# Reshaping an antibody interface against ZapC

An arginine stood out on a loop of the target, the cell division protein ZapC from Idiomarina loihiensis, amid a site rich in acidic and aliphatic side chains. The binder was an antibody Fv, numbered here sequentially along each chain. All structures and binding outcomes were computed, not measured.

Target sequence: MESESHWLWLFNTESGKLSVKLSDTDVFDTPYKPSQLVNIHFNEQMMDIEDATTFQIVSETLEAYPADKMPCAPQNAALNATAWCRFGRPQMPQSWHFQKSDISEWPLERRLCELNSGFDQGLFLILDTDDEFATCLLLSEGMQLSAIKSLRQYHVIKVTLNRLLPATVDLALSAQSNWGQQLA

Starting design: VH: QVQLVQSGAEVKKPGASVKLSCKASGYTFTEYYINWVRQAPGKGLEWIARIYPGSGSTYYNEKFKGRATLTADKSTSTAYMQLSSLRSEDTAVYFCARDRGAYWLKGYFDYWGQGTTVTVSS VL: DIVMTQSPSSLSASVGDRVTITCKASQGISSYVAWYQQKPGKAPKALIYSASTLQSGVPDRFTGSGSGTDFTLTISSLQPEDFADYFCQQHNSYPLTFGGGTKVEIK

Folding the sequences together gives this model.
């Protein structure tokens, strides 16, 4: 699927939401509050080539999985990932919500992970990694982090790499592909 | 204006070491990876390693592990590569290159230094 | 290691010709392919990333296509400044690996 060259970023001041105008009749709202975003003082703004590239890559990554194994529509995840990559406020790590793993490094080609809070285990899209941290976008419908705190779908959290677990969907597929060459 | 300026040509004997530099300007040095790639005369390109200057963290092609060492100096925005136990087959042009830094474009090199020629001969 | 097999190794062409260069990965790499141009004695210059996205400042006569294992760089109307070496590169997995190159020469 190609990104649409006519798509526009829109900040809807009535709803308070960063949105994408997909056509004259279709507007996609992101779930992010203005306090989570930067550089949002504009009327309408065209998606640039980097936005389109992010959307394409995320869509292709998620569409490679069987639809019944994904907790979200790939296009919705790709629109929210593109929005966060462009407008998301840099985050402080919040690793203490999650149980540690044995992982000390994360392979470049592994774009999905899971995190385990002890209350829930959720599927995430990795938006970025360095050698210390991963920035992760929740694909699962929601995830309980503690007795009183939850993370909502498409919301983003930053963790140290030693919290990452291999995604279950990748473990099933990795027996037949390059994704499975690194074993936990 | 993103720019990577590399140190001058080097002539070395087998068994010696060489330390190459790559000075970055026009962007925030600590927020992008620096990769090192070499090209032997008349040959293709070979990736050596990369460093994240923000943390100093490195990852090496297994072929060069134990001989190549990457470092970065944040105060001068300069990345370094040291290659030890040089052999004649290490004769090449060595490039530094910036990893684009977009979330999904790691490993894509949008800006390259001019290259440093290293000649290893007796 | 992912092997990138590039073909042809060289070709001769005239200004105005349509030129096609192919690159085949030894295993699936989705769309994580870049293309570079290199002139003699110079550093490579980025042309295309993510298989088909044009780097800023690159003329639209360059197009990239493909996904999975088979990738193509096409120059729709060759110009005098396009005579150079061309390399594909995968950025799916470490180690990062390059194709063997294609020399595009004046006929």
């Amino acid at each position: 699927m190609e990104s649409e060259s006519h798509w526009l970023w829109l900040f809807n001041t009535e709803s308070g939401k960063l949105s994408v105008k997909l056509s004259d009749t279709d507007v996609f709202d992101t779930p992010y509050k203005p306090s989570q975003l930067v550089n949002i003082h504009f009327n309408e703004q065209m998606m640039d080539i980097e936005d389109a590239t992010t959307f394409q890559i995320v869509s292709e990554t998620l569409e490679a999985y069987p639809a019944d194994k994904m907790p979200c529509a790939p296009q919705n995840a790709a629109l929210n990932a593109t929005a966060w990559c462009r407008f998301g406020r840099p985050q402080m790590p919040q690793s203490w919500h999650f149980q540690k793993s044995d992982i000390s490094e994360w392979p470049l080609e592994r774009r999905l992970c899971e995190l385990n809070s002890g209350f829930d285990q959720g599927l995430f899209l990795i938006l970025d990694t360095d050698d210390e941290f991963a920035t992760c976008l929740l694909l699962s419908e929601g995830m309980q982090l503690s007795a009183i705190k939850s993370l909502r779908q498409y919301h983003v959290i930053k963790v140290t790499l030693n919290r990452l677990l291999p995604a279950t969907v990748d473990l099933a597929l990795s027996a037949q592909s390059n994704w499975g060459q690194q074993l936990a | 204006q993103v720019q990577l300026v590399q140190s001058g040509a080097e002539v070395k004997k087998p068994g010696a070491s060489v330390k190459l530099s790559c000075k970055a300007s026009g962007y925030t040095f600590t927020e992008y990876y620096i990769n090192w790639v070499r090209q032997a005369p008349g040959k293709g390109l070979e990736w050596i390693a990369r460093i994240y200057p923000g943390s100093g963290s490195t990852y090496y092609n297994e072929k060069f592990k134990g001989r190549a060492t990457l470092t970065a100096d944040k105060s001068t925005s300069t990345a370094y590569m040291q290659l030890s136990s040089l052999r004649s087959e290490d004769t090449a042009v060595y490039f530094c290159a910036r990893d684009r830094g977009a979330y999904w474009l790691k490993g894509y090199f949008d800006y390259w230094g001019q290259g440093t020629t290293v000649t290893v001969s007796s | 290691d992912i092997v990138m097999t590039q073909s042809p190794s060289s070709l001769s062409a005239s200004v105005g010709d349509r030129v096609t260069i192919t690159c085949k990965a030894s295993q699936g790499i989705s769309s994580y392919v870049a293309w570079y141009q290199q002139k003699p004695g110079k550093a490579p210059k980025a042309l295309i990333y993510s298989a088909s996205t044009l780097q800023s400042g690159v003329p639209d006569r360059f197009t990239g296509s493909g996904s999975g294992t088979d990738f193509t760089l096409t120059i729709s109307s060759l110009q005098p400044e396009d005579f150079a070496d061309y390399f594909c590169q995968q950025h799916n997995s470490y180690p990062l690996t390059f194709g063997g190159g294609t020399k595009v020469e004046i006929k």

In the starting model, that arginine, target Arg111, hydrogen-bonded to light-chain Tyr32. The third heavy-chain binding loop, CDR-H3, set Trp104 against a hydrophobic patch, while heavy-chain Arg50, Arg100 and Lys106 formed salt bridges with target Asp131, Glu50 and Asp128, respectively. Each variant was built on the running best, initially this design.

## Variant 1: heavy-chain R100T+G101P+L105Y

Heavy-chain Arg100 had paired with target Glu50, Gly101 had no stable contact, and Leu105 had grazed target Thr53 and Ile57. With these mutations swapped in, predicted binding ended up much like that of the running best, which stayed.

Heavy-chain Thr100 lost the salt bridge, while Tyr105 hydrogen-bonded to target Thr54 and the Glu50 backbone. Heavy-chain Trp104 lost some packing, so gains and losses may have cancelled.

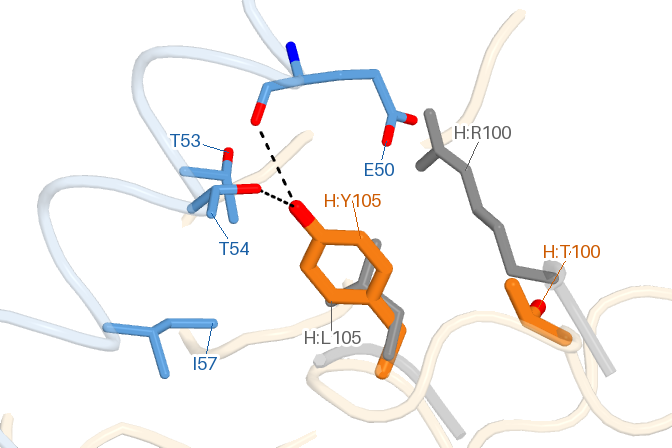
Heavy-chain R100T+L105Y is shown with old side chains in gray, new ones in orange, and target Glu50, Thr53, Thr54 and Ile57 in blue. Dashes in these pictures mark polar contacts in a single prediction; the text counts only contacts that most of the models share.

## Variant 2: heavy-chain W104Y + light-chain L96V

Heavy-chain Trp104 had rested against target Thr54, Ile57, Val58, Leu125 and Leu127; light-chain Leu96 had no lasting contact. Predicted affinity worsened sharply, and the pair was dropped.

The binder could not be placed reliably. Tyrosine, smaller and more polar than tryptophan, may have covered the hydrophobic patch poorly, though neither mutation was tested alone.

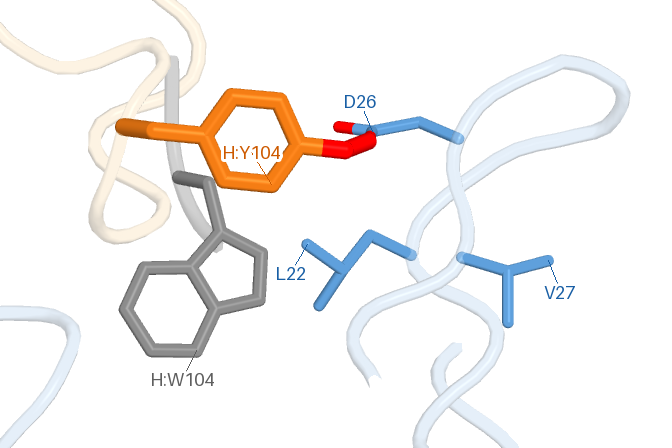
Heavy-chain W104Y is shown with target Leu22, Asp26 and Val27, the old binder superimposed on the new pose.

## Variant 3: heavy-chain R100L+G101P

These mutations again replaced heavy-chain Arg100, the partner of target Glu50, and the neighboring glycine. The computed verdict was a large gain, and this became the running best.

Neither new residue held a target contact, and heavy-chain Arg50 lost its salt bridge too, so the contacts did not explain the gain. Proline restricts the backbone and, together with leucine, may have favored a suitable loop shape, although it had brought no net gain in variant 1.

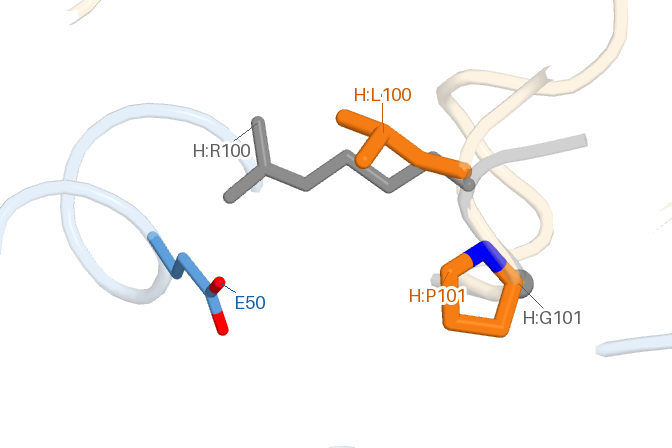
Heavy-chain R100L+G101P is shown with target Glu50.

## Variant 4: heavy-chain L100T + light-chain S30K+N92Y

Light-chain Ser30 had brushed target Glu60 and Thr61, and light-chain Asn92 had hydrogen-bonded through its backbone to target Arg111. Heavy-chain Leu100 had no regular partner. Relative to the running best, the combination was predicted to be highly detrimental and was discarded.

No dependable pose emerged. The larger light-chain residues may have crowded the interface, but no single mutation could be blamed.

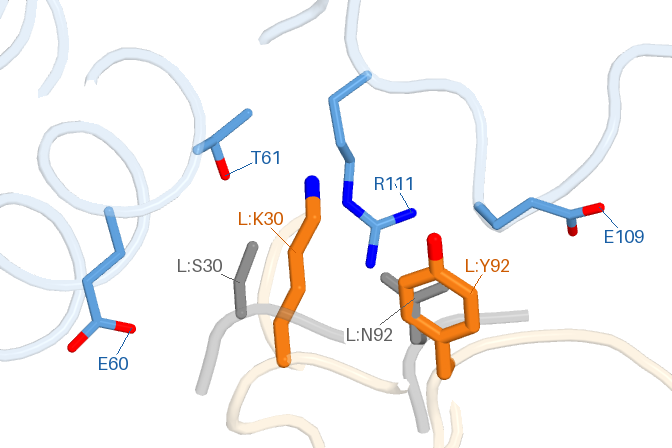
Light-chain S30K+N92Y is shown with target Glu60, Thr61, Glu109 and Arg111.

## Variant 5: heavy-chain L100T + light-chain S50A+H91Y

Light-chain Ser50 had skimmed target Thr53, Gln56 and Ile57, and light-chain His91 had skimmed target Leu108 and Arg111. With both replaced alongside heavy-chain Leu100, modelled binding ended up about the same, and the running best stood.

Light-chain Ala50 and Tyr91 also made only glancing contacts, which may explain the tolerance. Heavy-chain Thr100 appeared acceptable in this setting.

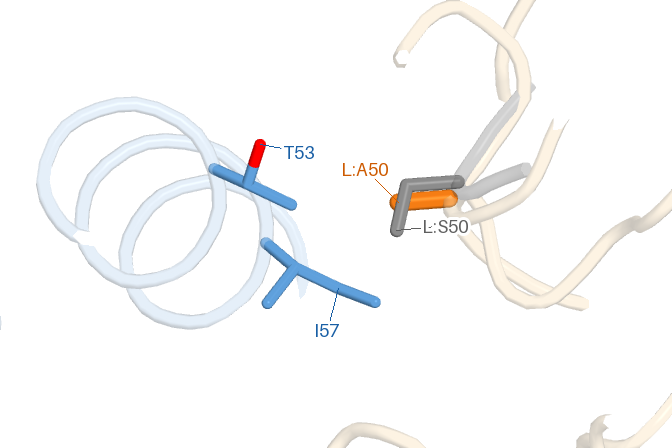
Light-chain S50A is shown with target Thr53 and Ile57.

## Variant 6: heavy-chain K65Q+D99G+L100R

Neither framework Lys65 nor loop residues Asp99 and Leu100 of the heavy chain had consistently touched the target. Predicted affinity worsened, and the set was dropped.

Heavy-chain Arg100 regained its salt bridge with target Glu50, but that was not enough. Losing leucine or introducing a flexible glycine may have unsettled the loop.

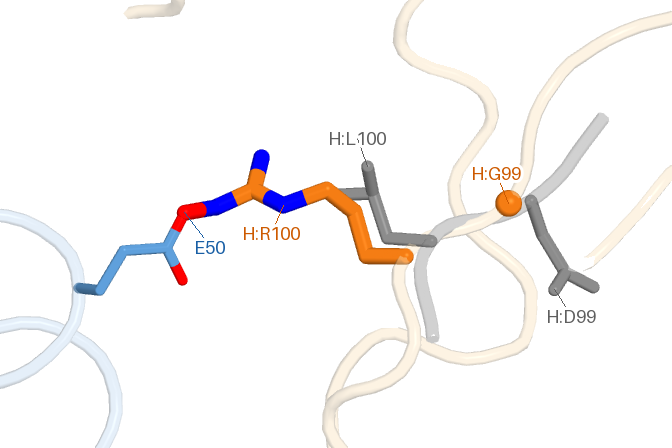
Heavy-chain D99G+L100R is shown with target Glu50.

## Variant 7: heavy-chain L100T + light-chain S30R+T53Y

Light-chain Ser30 had lightly touched target Glu60 and Thr61, light-chain Thr53 had hydrogen-bonded to the target's own Thr53, and heavy-chain Leu100 had no partner. The computed verdict was a large loss, leaving the running best unchanged.

The pose was too uncertain to assign contacts. As in variant 4, a long basic residue at light-chain position 30 was a suspect despite the nearby glutamate, but so was replacing a small hydrogen-bonding threonine with tyrosine.

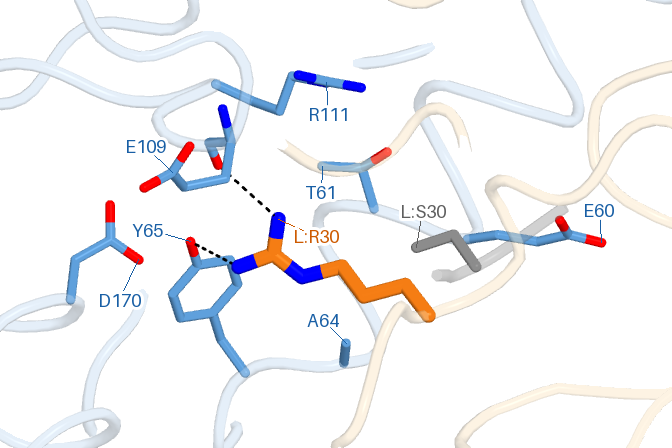
Light-chain S30R is shown with target residues including Glu60, Thr61, Glu109 and Arg111.

## Variant 8: heavy-chain L100T+K106Y

Heavy-chain Lys106 had lain against target Leu108 and hydrogen-bonded to Thr129, whereas heavy-chain Leu100 had no firm contact. The pair was predicted to be very detrimental relative to the running best and was not kept.

No trustworthy pose was found. Since L100T had been tolerated in variant 5, suspicion fell on exchanging a flexible cation for an aromatic ring near the target's acidic strand.

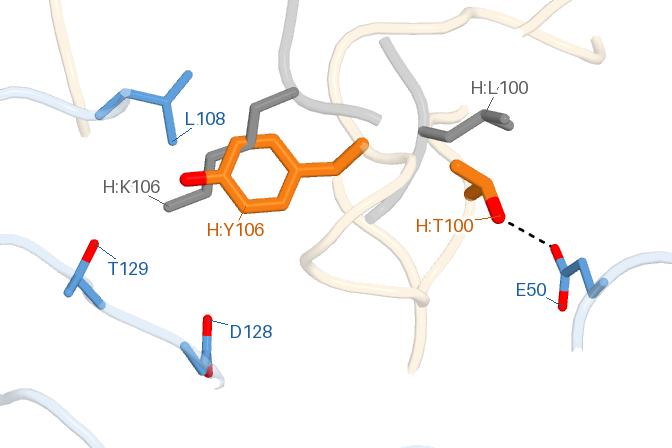
Heavy-chain L100T+K106Y is shown with target Glu50, Leu108, Asp128 and Thr129.

## Variant 9: heavy-chain A102K + light-chain L96Y

Neither heavy-chain Ala102 nor light-chain Leu96 had held a target contact. With lysine and tyrosine swapped in, the design ended up a stronger predicted binder and became the running best.

Heavy-chain Lys102 formed a salt bridge with target Glu50, and light-chain Tyr96 reached target Leu108. Heavy-chain Trp104 added packing against target Thr61 and a hydrogen bond to the Ile126 backbone, though some hydrogen bonds elsewhere disappeared. Both longer side chains found chemically suitable partners, so either could have contributed.

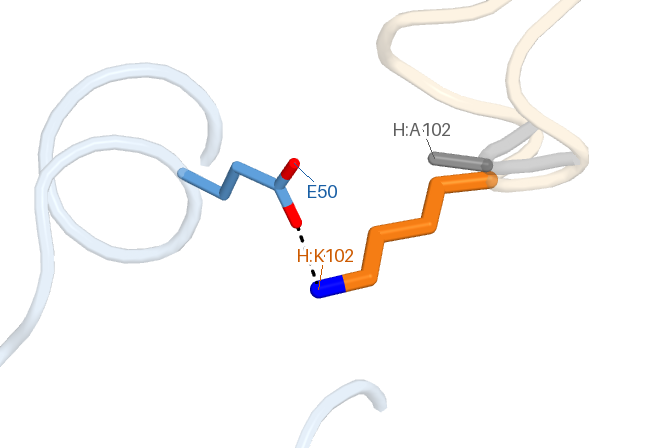
Heavy-chain A102K is shown with target Glu50.

## Variant 10: heavy-chain L100R+K102A + light-chain Y96L

Target Glu50 had been grazed by heavy-chain Leu100 and paired with heavy-chain Lys102, while light-chain Tyr96 had leaned on target Leu108. Predicted affinity worsened greatly, and these reversions were discarded.

Heavy-chain Arg100 took over the salt bridge, but the other two positions lost their contacts and heavy-chain Trp104 lost its recent additions. A bridge to target Glu50 from position 100 apparently could not replace that arrangement.

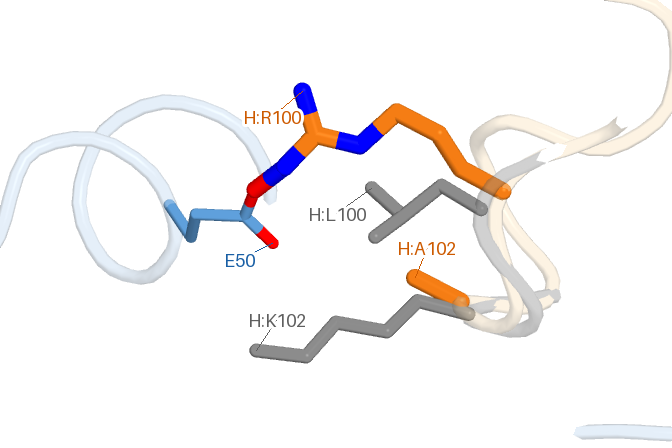
Heavy-chain L100R+K102A is shown with target Glu50.

## Variant 11: heavy-chain L100T+K102G + light-chain Y96L

The same residues changed, two that had faced target Glu50 and one that had touched target Leu108. The computed verdict was a large loss, so the running best remained.

None of the replacements engaged the target, and heavy-chain Trp104 lost its packing against target Leu127. This again suggested that heavy-chain Lys102, light-chain Tyr96 or both mattered.

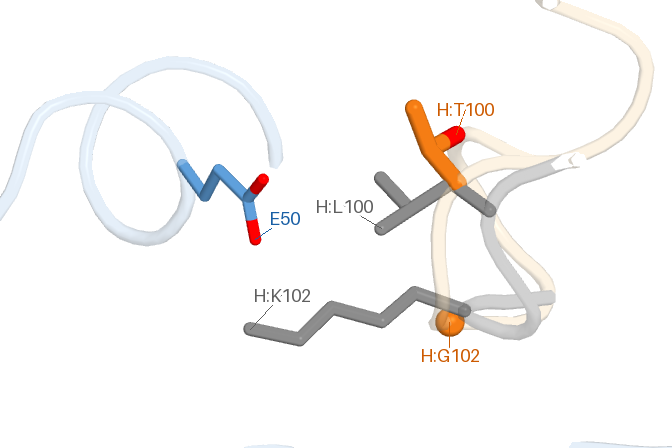
Heavy-chain L100T+K102G is shown with target Glu50.

## Variant 12: heavy-chain K65Q+K106R

By now heavy-chain Lys106 only brushed target Leu108 and Thr129, and heavy-chain Lys65 still had no partner. The pair was predicted to be slightly beneficial and became the running best.

Heavy-chain Arg106 formed a salt bridge with target Asp128 and a hydrogen bond to the Thr129 backbone. Arginine's broad guanidinium group can serve several acceptors at once, making it a likelier contributor than heavy-chain Gln65, which made no stable contact, though the two were not separated.

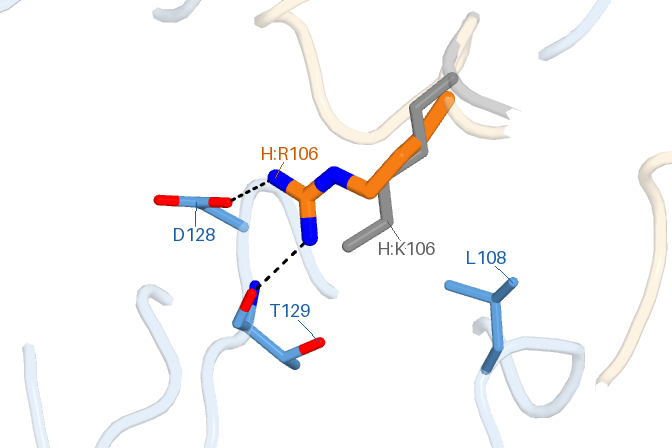
Heavy-chain K106R is shown with target Leu108, Asp128 and Thr129.

## Variant 13: heavy-chain S55R+L100T+Y108W

Heavy-chain Ser55 and Tyr108 had no persistent contacts, and Leu100 had just reached target Glu50. With these swaps, the binder probably ended up weaker in the prediction and was set aside.

Heavy-chain Arg55 formed salt bridges with target Asp130 and Glu132, while light-chain Ser50 lost its packing against target Ile57. Heavy-chain Thr100 and Trp108 did not engage the target, so any cost from them may have come through loop shape.

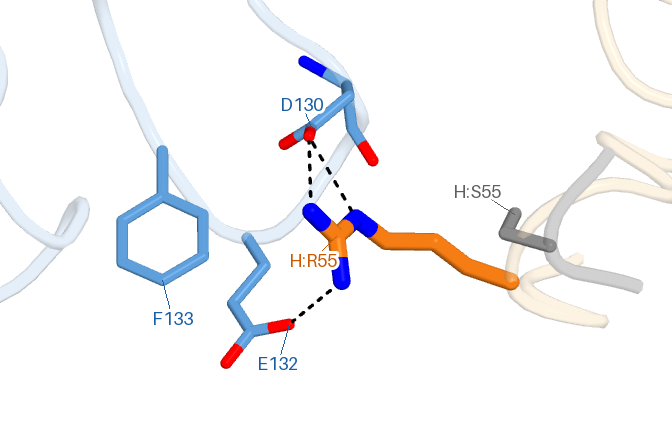
Heavy-chain S55R is shown with target Asp130, Glu132 and Phe133.

## Variant 14: heavy-chain S57Y+K102R

Heavy-chain Ser57 had hydrogen-bonded to target Asp131, and heavy-chain Lys102 had bridged target Glu50 and Asp51. Predicted affinity worsened steeply, and the pair was rejected.

Heavy-chain Tyr57 lay against target Asp131 and Glu132 without the hydrogen bond. Heavy-chain Arg102 turned to target Cys85 and Asp128, and its neighbor Tyr103 lost packing against target Leu127 and Asp128. Keeping the charge had not kept the partners, and either mutation may have driven the rearrangement.

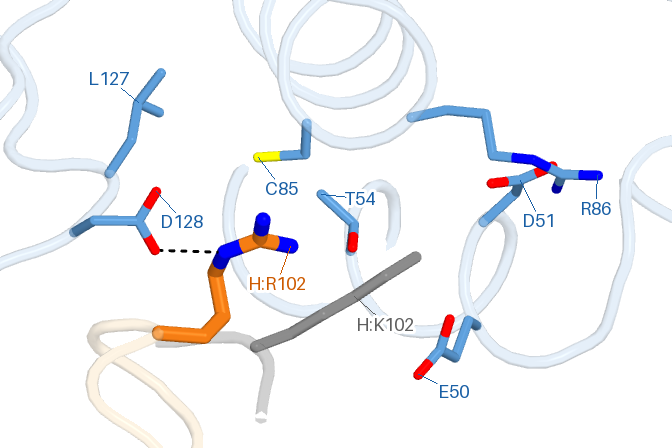
Heavy-chain K102R is shown with target residues including Glu50, Asp51, Cys85 and Asp128.

## Variant 15: heavy-chain S55R

Heavy-chain Ser55, which had no regular target partner, was mutated alone. The computed verdict was neutral, and the running best stayed.

Heavy-chain Arg55 bridged target Asp130 and Glu132 and touched Phe133, but also approached target Lys158. Repulsion and the cost of stripping water from charges may have offset the bridges. This pointed to L100T, Y108W or their combination for the probable loss in variant 13.

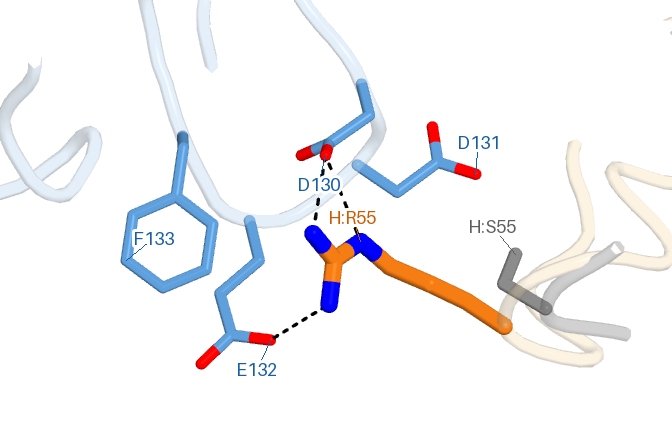
Heavy-chain S55R is shown with target Asp130, Asp131, Glu132 and Phe133.

## The resulting design

Variant 12 was the overall best, with far better predicted binding than the start. It carried heavy-chain K65Q+R100L+G101P+A102K+K106R and light-chain L96Y.

Final design: VH: QVQLVQSGAEVKKPGASVKLSCKASGYTFTEYYINWVRQAPGKGLEWIARIYPGSGSTYYNEKFQGRATLTADKSTSTAYMQLSSLRSEDTAVYFCARDLPKYWLRGYFDYWGQGTTVTVSS VL: DIVMTQSPSSLSASVGDRVTITCKASQGISSYVAWYQQKPGKAPKALIYSASTLQSGVPDRFTGSGSGTDFTLTISSLQPEDFADYFCQQHNSYPYTFGGGTKVEIK

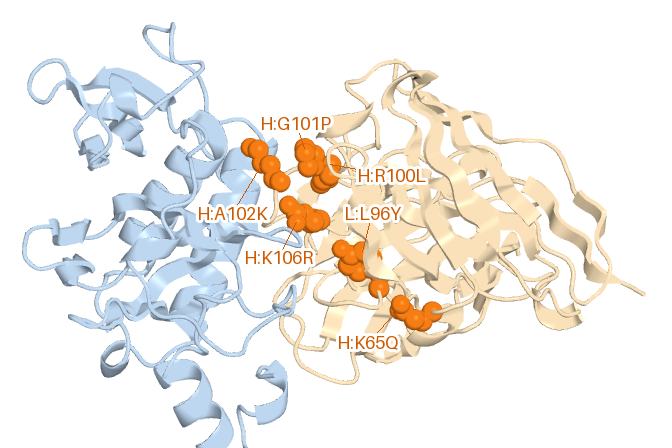
The whole final complex is shown with the target in pale blue, the binder in pale orange, and side chains that differ from the start as orange spheres.

## What ZapC wanted from a binder

The predictions favored an aromatic center flanked by well-placed positive charges. Heavy-chain Trp104 covered target Ile57, Val58, Leu125 and Leu127, while heavy-chain Tyr103 and light-chain Tyr32, Tyr94 and Tyr96 gathered around target Leu108 and Arg111. On the heavy chain, Lys102 suited target Glu50 and Asp51, Arg106 suited target Asp128, and Arg50 and the small, polar Ser57 met target Asp131. Heavy-chain Leu100 and Pro101 were favored as a pair despite little direct contact.

The predictions argued against tyrosine at heavy-chain positions 57, 104 and 106, arginine at heavy-chain 100 or 102, and bulky residues at light-chain 30, 53 and 92, although each warning came from combined mutations. Extra salt bridges alone were no guarantee of better predicted binding: the favored designs added them while preserving the aromatic packing.